User: The target is an archaeal tRNA (cytidine(56)-2'-O)-methyltransferase: MIVVLRLGHRPERDQRVTTHVALTARALGADEIWVSTEDHDLEKSVRGVVSRFGGNFSIKTGVEWRKAIRSWKGTVVHLTMYGERLSDALPTLRDQDLLIVVGAEKVPRAVYDLAHRNISVGSQPHSEIAALAILLDRHFSGKALNEDFGGPMKIVPNPRGKTVIDSRDEVKARNPSKQG

The starting minibinder has 69 residues: GIERDDLIDVLTDLIIFFGDDESDEELEELVKIEFKAKGVKLTRSQIVKVADIFKNSGSTEEVWKFLNQ

Modelled complex:
């Protein structure tokens, strides 16, 4: 079981970036996202994506993060640019239930102490979303990218355009009905 | 106006479909399209302001307050 714990979410400032953390977690094979700040608009937004694009991904907000970390029965991984290298840590994460802690700008120092692993992705500064994506992709050996989520809305690969099909309402779909 | 749940749907669509490689003009066009899909016709100045709020915060509450002033 793979859960992402998002710390430091500010509803008035971070709704877009936290939504992208959730969508990245979903797309790359995580089961759930837990957000330490209560935000019902964010919950509805993410559940709307799951409803349209499919899968069983779930969201909880208002999660008390210290209790969540301490009660996790698997391995707690904190993604931080200061941690041990992912390439060294990755073999020991196999077959583990993971709680992957990603912070915003104000990550409590206690997270370093409570996490089982503090892991860096790459040697250069970059975003926590990129770190999460690479960890999940490596953890699942790229298989999540080929998953069929089974939702009514599908993005169709197109080298020269933006193609989206919605099987629930063909009249409103951007594709011609003759294309099927 | 727009109901709050419909506004959340609009802003979610902006998050899904507006990419980093798209211009401010493309965002404004997407704002127009998404509100129109909910039966809401925004003025040009409203479209520009909603797009600005979206880029800076993405806050549902901030857009809601602006549209209901």
């Amino acid at each position: 079981m793979i859960v992402v714990l998002r710390l430091g979410h500010r509803p008035e400032r971070d709704q877009r970036v936290t939504t992208h953390v959730a969508l990245t977690a979903r797309a790359l094979g995580a089961d759930e996202i837990w957000v330490s700040t209560e935000d019902h608009d964010l919950e509805k937004s993410v559940r709307g994506v799951v409803s349209r694009f499919g899968g069983n991904f779930s969201i909880k907000t208002g999660v008390e993060w210290r209790k969540a970390i301490r009660s996790w029965k698997g391995t707690v991984v904190h993604l931080t640019m200061y941690g041990e290298r992912l390439s060294d840590a990755l073999p020991t994460l196999r077959d583990q239930d993971l709680l992957i802690v990603v912070g915003a700008e104000k990550v409590p120092r206690a997270v370093y102490d409570l996490a089982h692993r503090n892991i860096s992705v790459g040697s250069q500064p970059h975003s926590e979303i990129a770190a999460l994506a690479i960890l999940l992709d490596r953890h699942f050996s790229g298989k999540a990218l080929n998953e069929d989520f089974g939702g009514p809305m599908k993005i169709v690969p197109n080298p020269r355009g933006k193609t989206v099909i919605d099987s629930r309402d063909e009249v409103k779909a951007r594709n011609p009905s003759k294309q099927g | 106006g727009i109901e709050r749940d419909d506004l959340i749907d609009v802003l979610t669509d902006l998050i899904i479909f507006f990419g980093d490689d798209e211009s401010d003009e493309e965002l404004e066009e997407l704002v127009k399209i998404e509100f129109k899909a909910k039966g809401v016709k925004l003025t040009r100045s409203q479209i520009v302001k909603v797009a600005d709020i979206f880029k800076n915060s993405g806050s549902t509450e901030e857009v809601w307050k602006f549209l209901n002033q």

Where does it sit?

Reply: Its first helix lies against target Thr19, His20, Ser45, Val49 and Phe53, with salt bridges to target Asp41 and Arg52. Its third and fourth helices meet target Arg16 and Gln15. All structures and binding effects here are computed, and only experiments could confirm them.

User: Round one changes the binder's aspartate 13 and phenylalanine 18 to isoleucine. What happens?

Reply: Predicted affinity holds level with the parent, the best design so far, which stays unless beaten. Ile13 trades a salt bridge with target Arg52 for packing, while binder Asp9 takes over the bridge, perhaps compensating. Ile18 gains a backbone hydrogen bond to target Arg16.

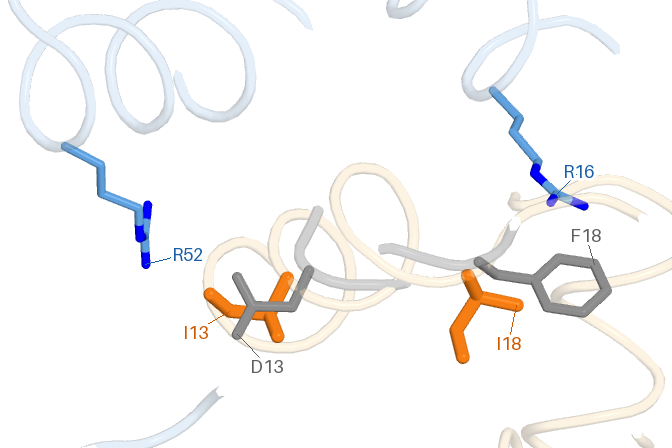
Isoleucines 13 and 18 are shown with target Arg16 and Arg52, with old side chains gray, new ones orange and target residues blue. In every panel, a dashed line is a polar contact in that particular model; the description keeps to bonds found in a majority of the models.

User: And arginine 4 to histidine, aspartate 9 to alanine, phenylalanine 54 to isoleucine and serine 57 to threonine?

Reply: Predicted affinity decreases. His4 loses the salt bridge to target Asp41, and Ile54 only grazes target Arg16, where phenylalanine packs. Either loss could matter.

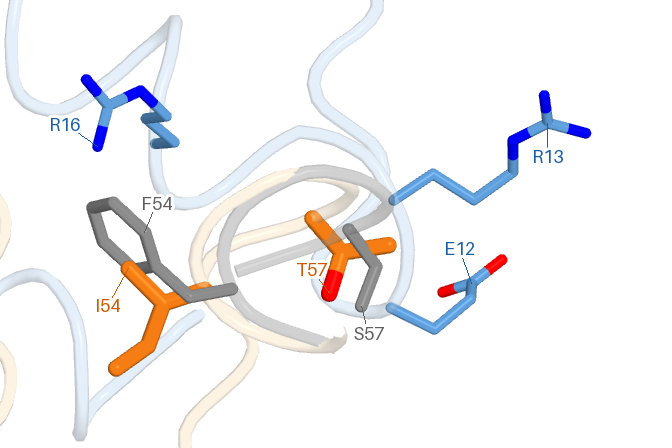
The changes to Thr57 and Ile54 appear with target Glu12, Arg13 and Arg16.

User: Isoleucine 16 to serine, with threonine 60 to histidine?

Reply: Predicted affinity decreases sharply, and no reliable pose emerges. In the parent, Ile16 covers target Val49 and Phe53, while Thr60 hydrogen-bonds to target Gln15. Polar serine probably suits that hydrophobic patch poorly, though histidine may also contribute.

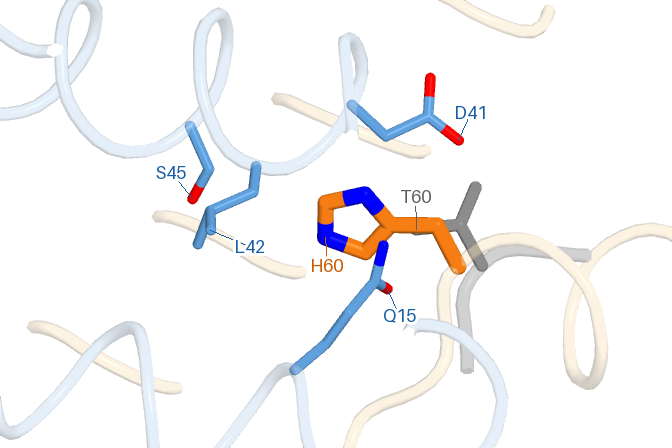
The change to His60 appears with target Gln15, Asp41 and Ser45.

User: Phenylalanines 17 and 18 to isoleucine, plus lysine 55 to methionine?

Reply: This round decreases predicted affinity. Met55 keeps the backbone bond to target Arg16, but the phenylalanines' light contacts go, as does first-helix packing against target His20 and Lys44. The rings may help seat that helix.

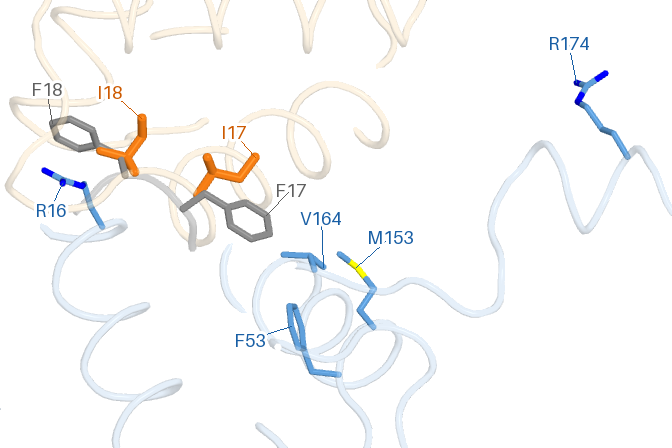
The changes to Ile17 and Ile18 appear with target Arg16, Phe53 and Met153.

User: Isoleucine 15 to methionine and isoleucine 33 to glutamine?

Reply: Predicted affinity is essentially unchanged. Met15, also hydrophobic, preserves packing against target Arg16, Thr19 and His20, and position 33, in the second helix, makes no lasting contact.

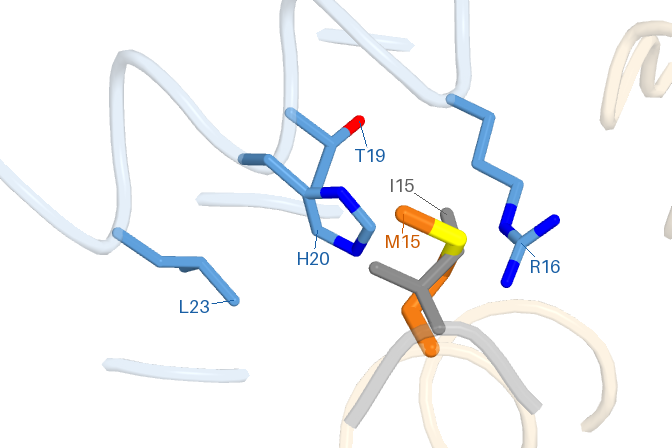
The change to Met15 appears with target Arg16, Thr19 and His20.

User: Isoleucine 8 to aspartate, isoleucine 15 to arginine and phenylalanine 54 to tyrosine?

Reply: A large decrease in predicted affinity follows, leaving the pose uncertain. The parent's contacts suggest Asp8 would face target Asp41, and Arg15 target Arg16, plausibly replacing packing with repulsion.

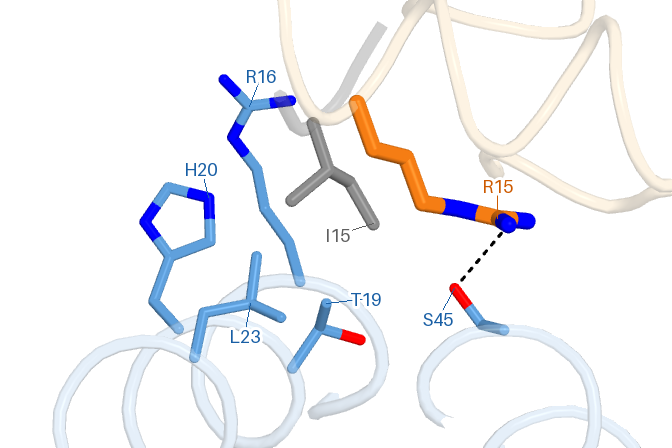
The change to Arg15 appears with target Arg16, Thr19 and His20.

User: Aspartate 13 to asparagine, isoleucine 15 to valine and asparagine 56 to aspartate?

Reply: Predicted affinity increases, making this the parent. Asn13 hydrogen-bonds to target Arg52 in place of the salt bridge, smaller Val15 retains packing against target Thr19, and Asp56 brushes target Arg13. Binder Ser57 gains packing against that arginine and backbone-to-backbone bonds with target Gln15 and Arg16. That may explain the gain, but no single change can be credited.

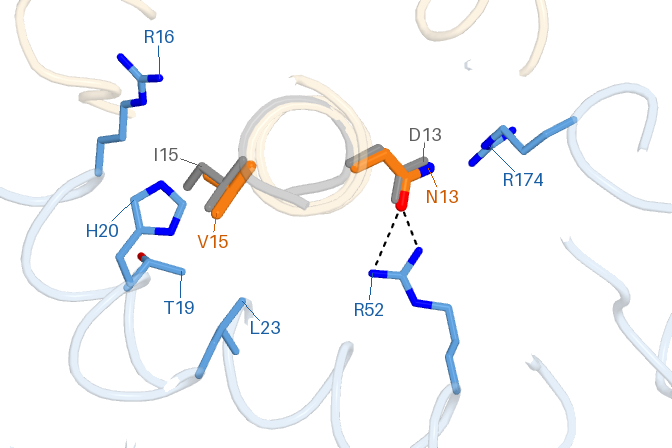
The changes to Val15 and Asn13 appear with target Thr19, His20 and Arg52.

User: The binder's serine 45 to alanine and glutamate 62 to leucine?

Reply: Predicted affinity increases again, and both carry forward. Leu62, in the fourth helix, packs against target Glu12, possibly helping by removing a nearby negative charge. Ala45 makes no lasting contact but might stabilize the third helix.

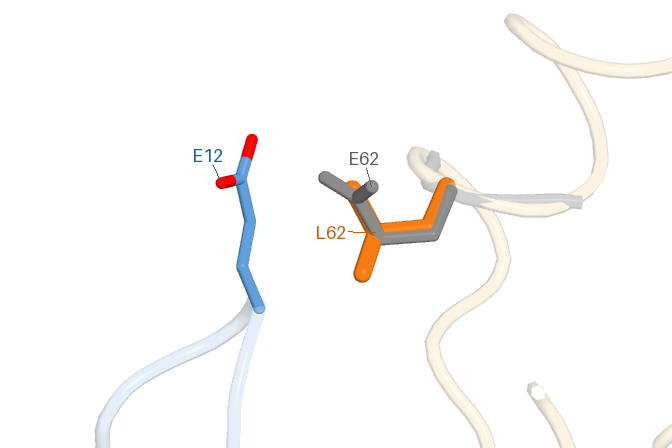
The change to Leu62 appears with target Glu12.

User: Phenylalanine 17 to leucine and serine 59 to aspartate?

Reply: Predicted affinity decreases steeply, with no dependable pose. The parent's Phe17 rests against target Arg174, and its loop residue Ser59 against target Glu12, which might repel an aspartate.

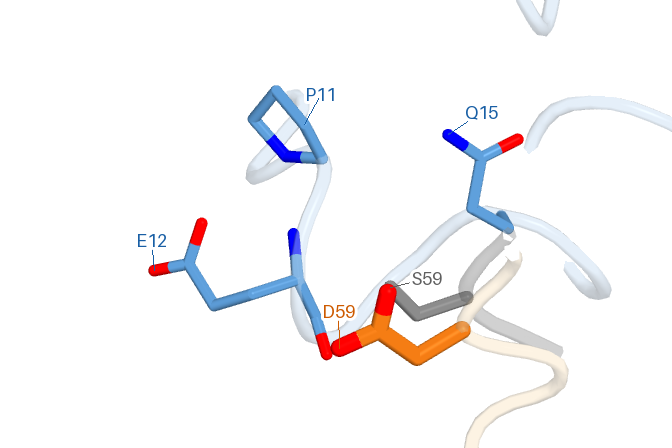
The change to Asp59 appears with target Pro11, Glu12 and Gln15.

User: Isoleucine 16 to alanine, aspartate 20 to glutamate, serine 59 to methionine and glutamate 61 to arginine?

Reply: Together they greatly decrease predicted affinity, and the binder cannot be placed reliably. Ala16 may be too small to cover target Val49 and Phe53, or Met59 too bulky beside target Glu12. Removing Glu61's like charge near target Asp41 does not rescue the combination.

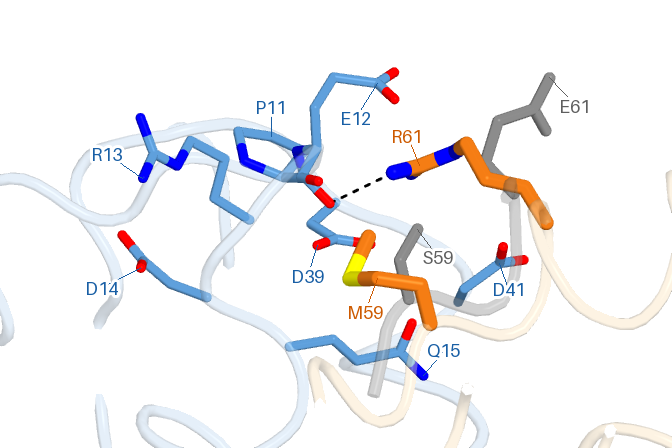
The changes to Met59 and Arg61 appear with target Glu12 and Asp41.

User: Phenylalanine 17 to tryptophan, glutamate 22 to lysine, threonine 60 to glutamine and lysine 65 to asparagine?

Reply: Predicted affinity decreases sharply. Trp17 reaches target Phe53, Met153, Ile155 and Val164, but polar losses apparently outweigh that packing. Lys22 turns a salt bridge with target Lys162 into a like-charge pairing, Gln60 loses the hydrogen bonds to target Gln15, and Asn65 loses the bridge to target Glu12.

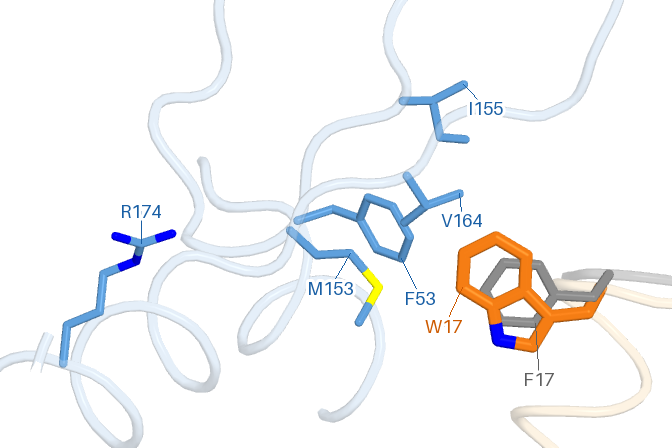
The change to Trp17 appears with target Phe53, Met153, Ile155 and Val164.

User: Aspartate 20 to tyrosine, phenylalanine 54 to glutamate, serine 57 to tyrosine and glycine 58 to glutamine?

Reply: There is a large decrease in predicted affinity, without a trustworthy pose. Bulk at 57 and 58 may obstruct backbone pairing with target Gln15 and Arg16, and Phe54's ring is no longer there to cover that arginine.

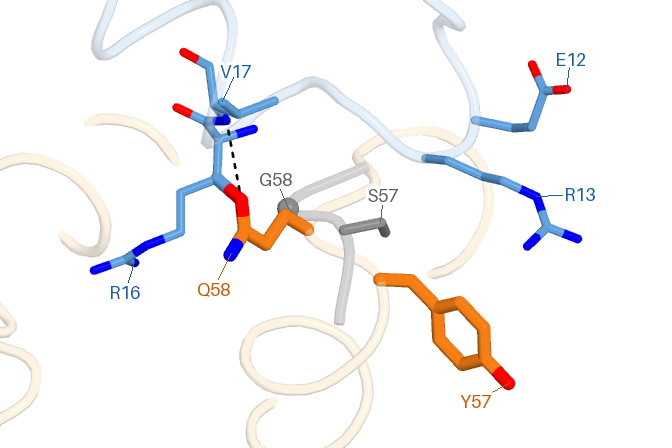
The changes to Tyr57 and Gln58 appear with target Arg13 and Arg16.

User: Aspartate 9 to glutamate, glycine 19 to aspartate, isoleucine 47 to threonine and lysine 55 to leucine?

Reply: Predicted affinity holds steady, so the parent stays. Positions 9, 19 and 47 make little or no contact, and Leu55 bonds to target Arg16 through its backbone, which requires no particular side chain.

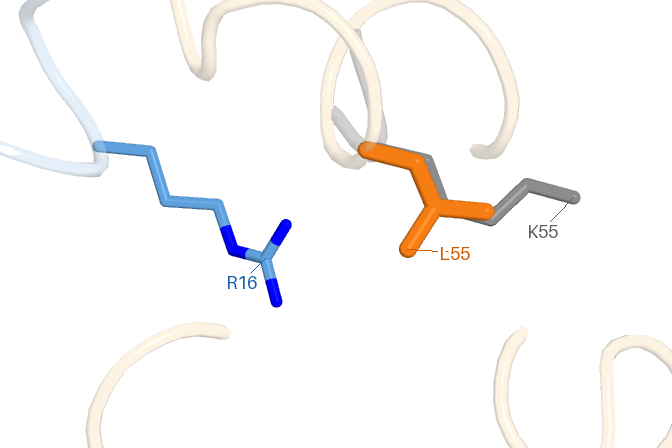
The change to Leu55 appears with target Arg16.

User: Aspartate 21 to glycine, arginine 44 to glutamine, and lysines 49 and 65 to arginine?

Reply: Predicted affinity increases, and all four enter the parent. Only Arg65 steadily contacts the target, keeping lysine's salt bridge to target Glu12, so the contacts leave the gain unexplained.

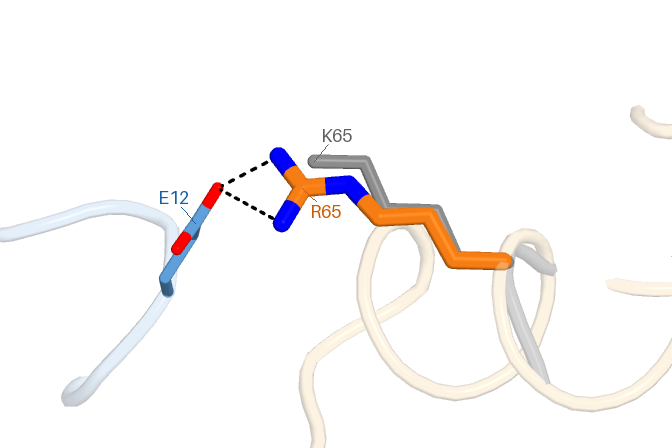
The change to Arg65 appears with target Glu12.

User: Glutamate 22 to aspartate and glycine 58 to tyrosine?

Reply: The pair decreases predicted affinity greatly. Asp22 still bridges to target Lys162. Tyr58 packs against target Gln15 and Arg16 and hydrogen-bonds to target Ser45, but binder Phe54 loses target Arg16 and binder Val15 loses target His20. The added ring may wedge its neighbors away.

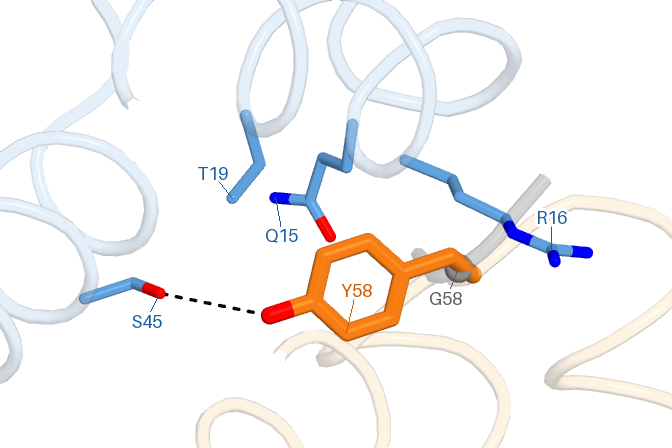
The change to Tyr58 appears with target Gln15, Arg16 and Ser45.

User: Aspartate 5 to methionine, isoleucine 8 to valine, leucine 62 to valine and arginine 65 to alanine?

Reply: Predicted affinity decreases. The valines keep similar contacts, so the likelier cause is losing the salt bridges from Asp5 to target Lys44 and from Arg65 to target Glu12.

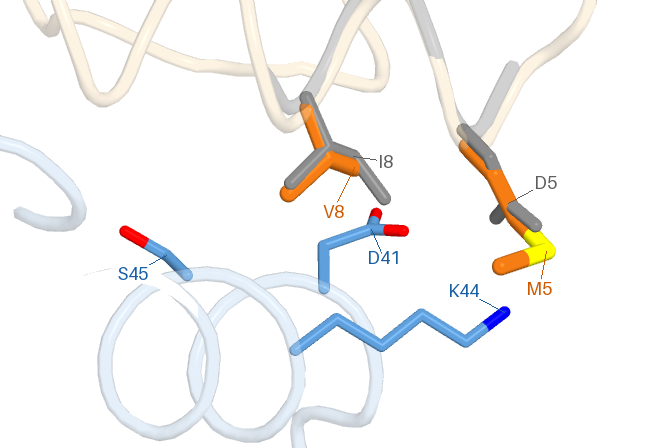
The changes to Val8 and Met5 appear with target Asp41, Lys44 and Ser45.

User: Phenylalanine 54 to tryptophan and glutamate 61 to asparagine?

Reply: Predicted affinity decreases steeply. Trp54 adds a backbone bond to target Arg16, and Asn61 hydrogen-bonds to target Glu12. However, binder Ser57 loses its packing against target Arg13 and its backbone bond with target Gln15, suggesting an unfavorable shift of this segment.

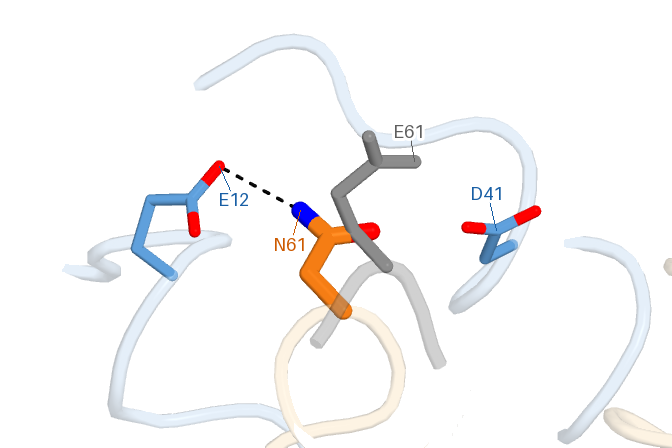
The change to Asn61 appears with target Glu12 and Asp41.

User: Isoleucine 16 to valine, glutamate 26 to aspartate, phenylalanine 54 to aspartate and leucine 62 to methionine?

Reply: This round brings a large decrease in predicted affinity. Shorter Val16 keeps target Phe53 but loses target Val49, and Asp54 trades ring packing for a salt bridge with target Arg16. That bridge and another from Asp26 to target Lys178 apparently cannot replace the lost packing.

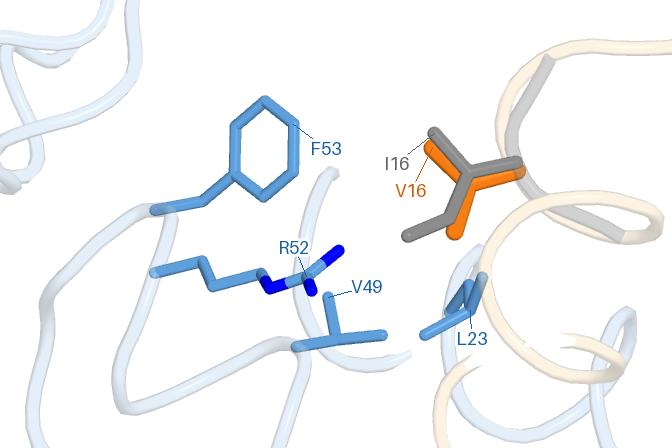
The change to Val16 appears with target Val49 and Phe53.

User: Which design is best overall?

Reply: The parent from round fourteen, which also carries the changes from rounds seven and eight, has far higher predicted affinity than the start and a confidently modelled interface: GIERDDLIDVLTNLVIFFGDGESDEELEELVKIEFKAKGVKLTQAQIVRVADIFKDSGSTELVWRFLNQ

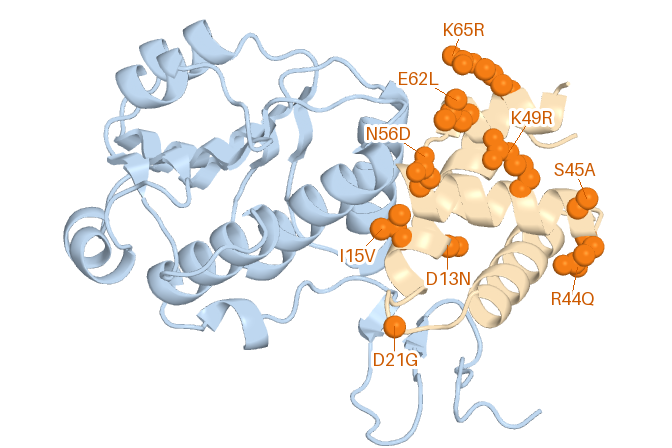
The final complex shows the target pale blue, the binder pale orange and the changed side chains as orange spheres.

User: What does this target want from a binder?

Reply: The predictions favor a hydrophobic first-helix face: Ile8 against target Asp41, Lys44 and Ser45, Val15 against target Thr19 and His20, Ile16 spanning target Val49 and Phe53, and Phe17 against target Arg174. They also favor Phe54 on target Arg16, and small residues at 57 to 59, where the backbones meet.

Neutral polar Thr12, Asn13 and Thr60 hydrogen-bond to target Ser45, Arg52 and Gln15, respectively. Charges complement the target: Arg4 meets its Asp41, Asp5 its Lys44, Asp20 its Arg16, Glu22 its Lys162 and Arg65 its Glu12.

The predictions disfavor shrinking Ile16, replacing Phe17 or Phe54, crowding 57 to 60, and introducing like-charge pairs, even when new contacts appear. Because every round combines changes, each single-position preference remains an inference.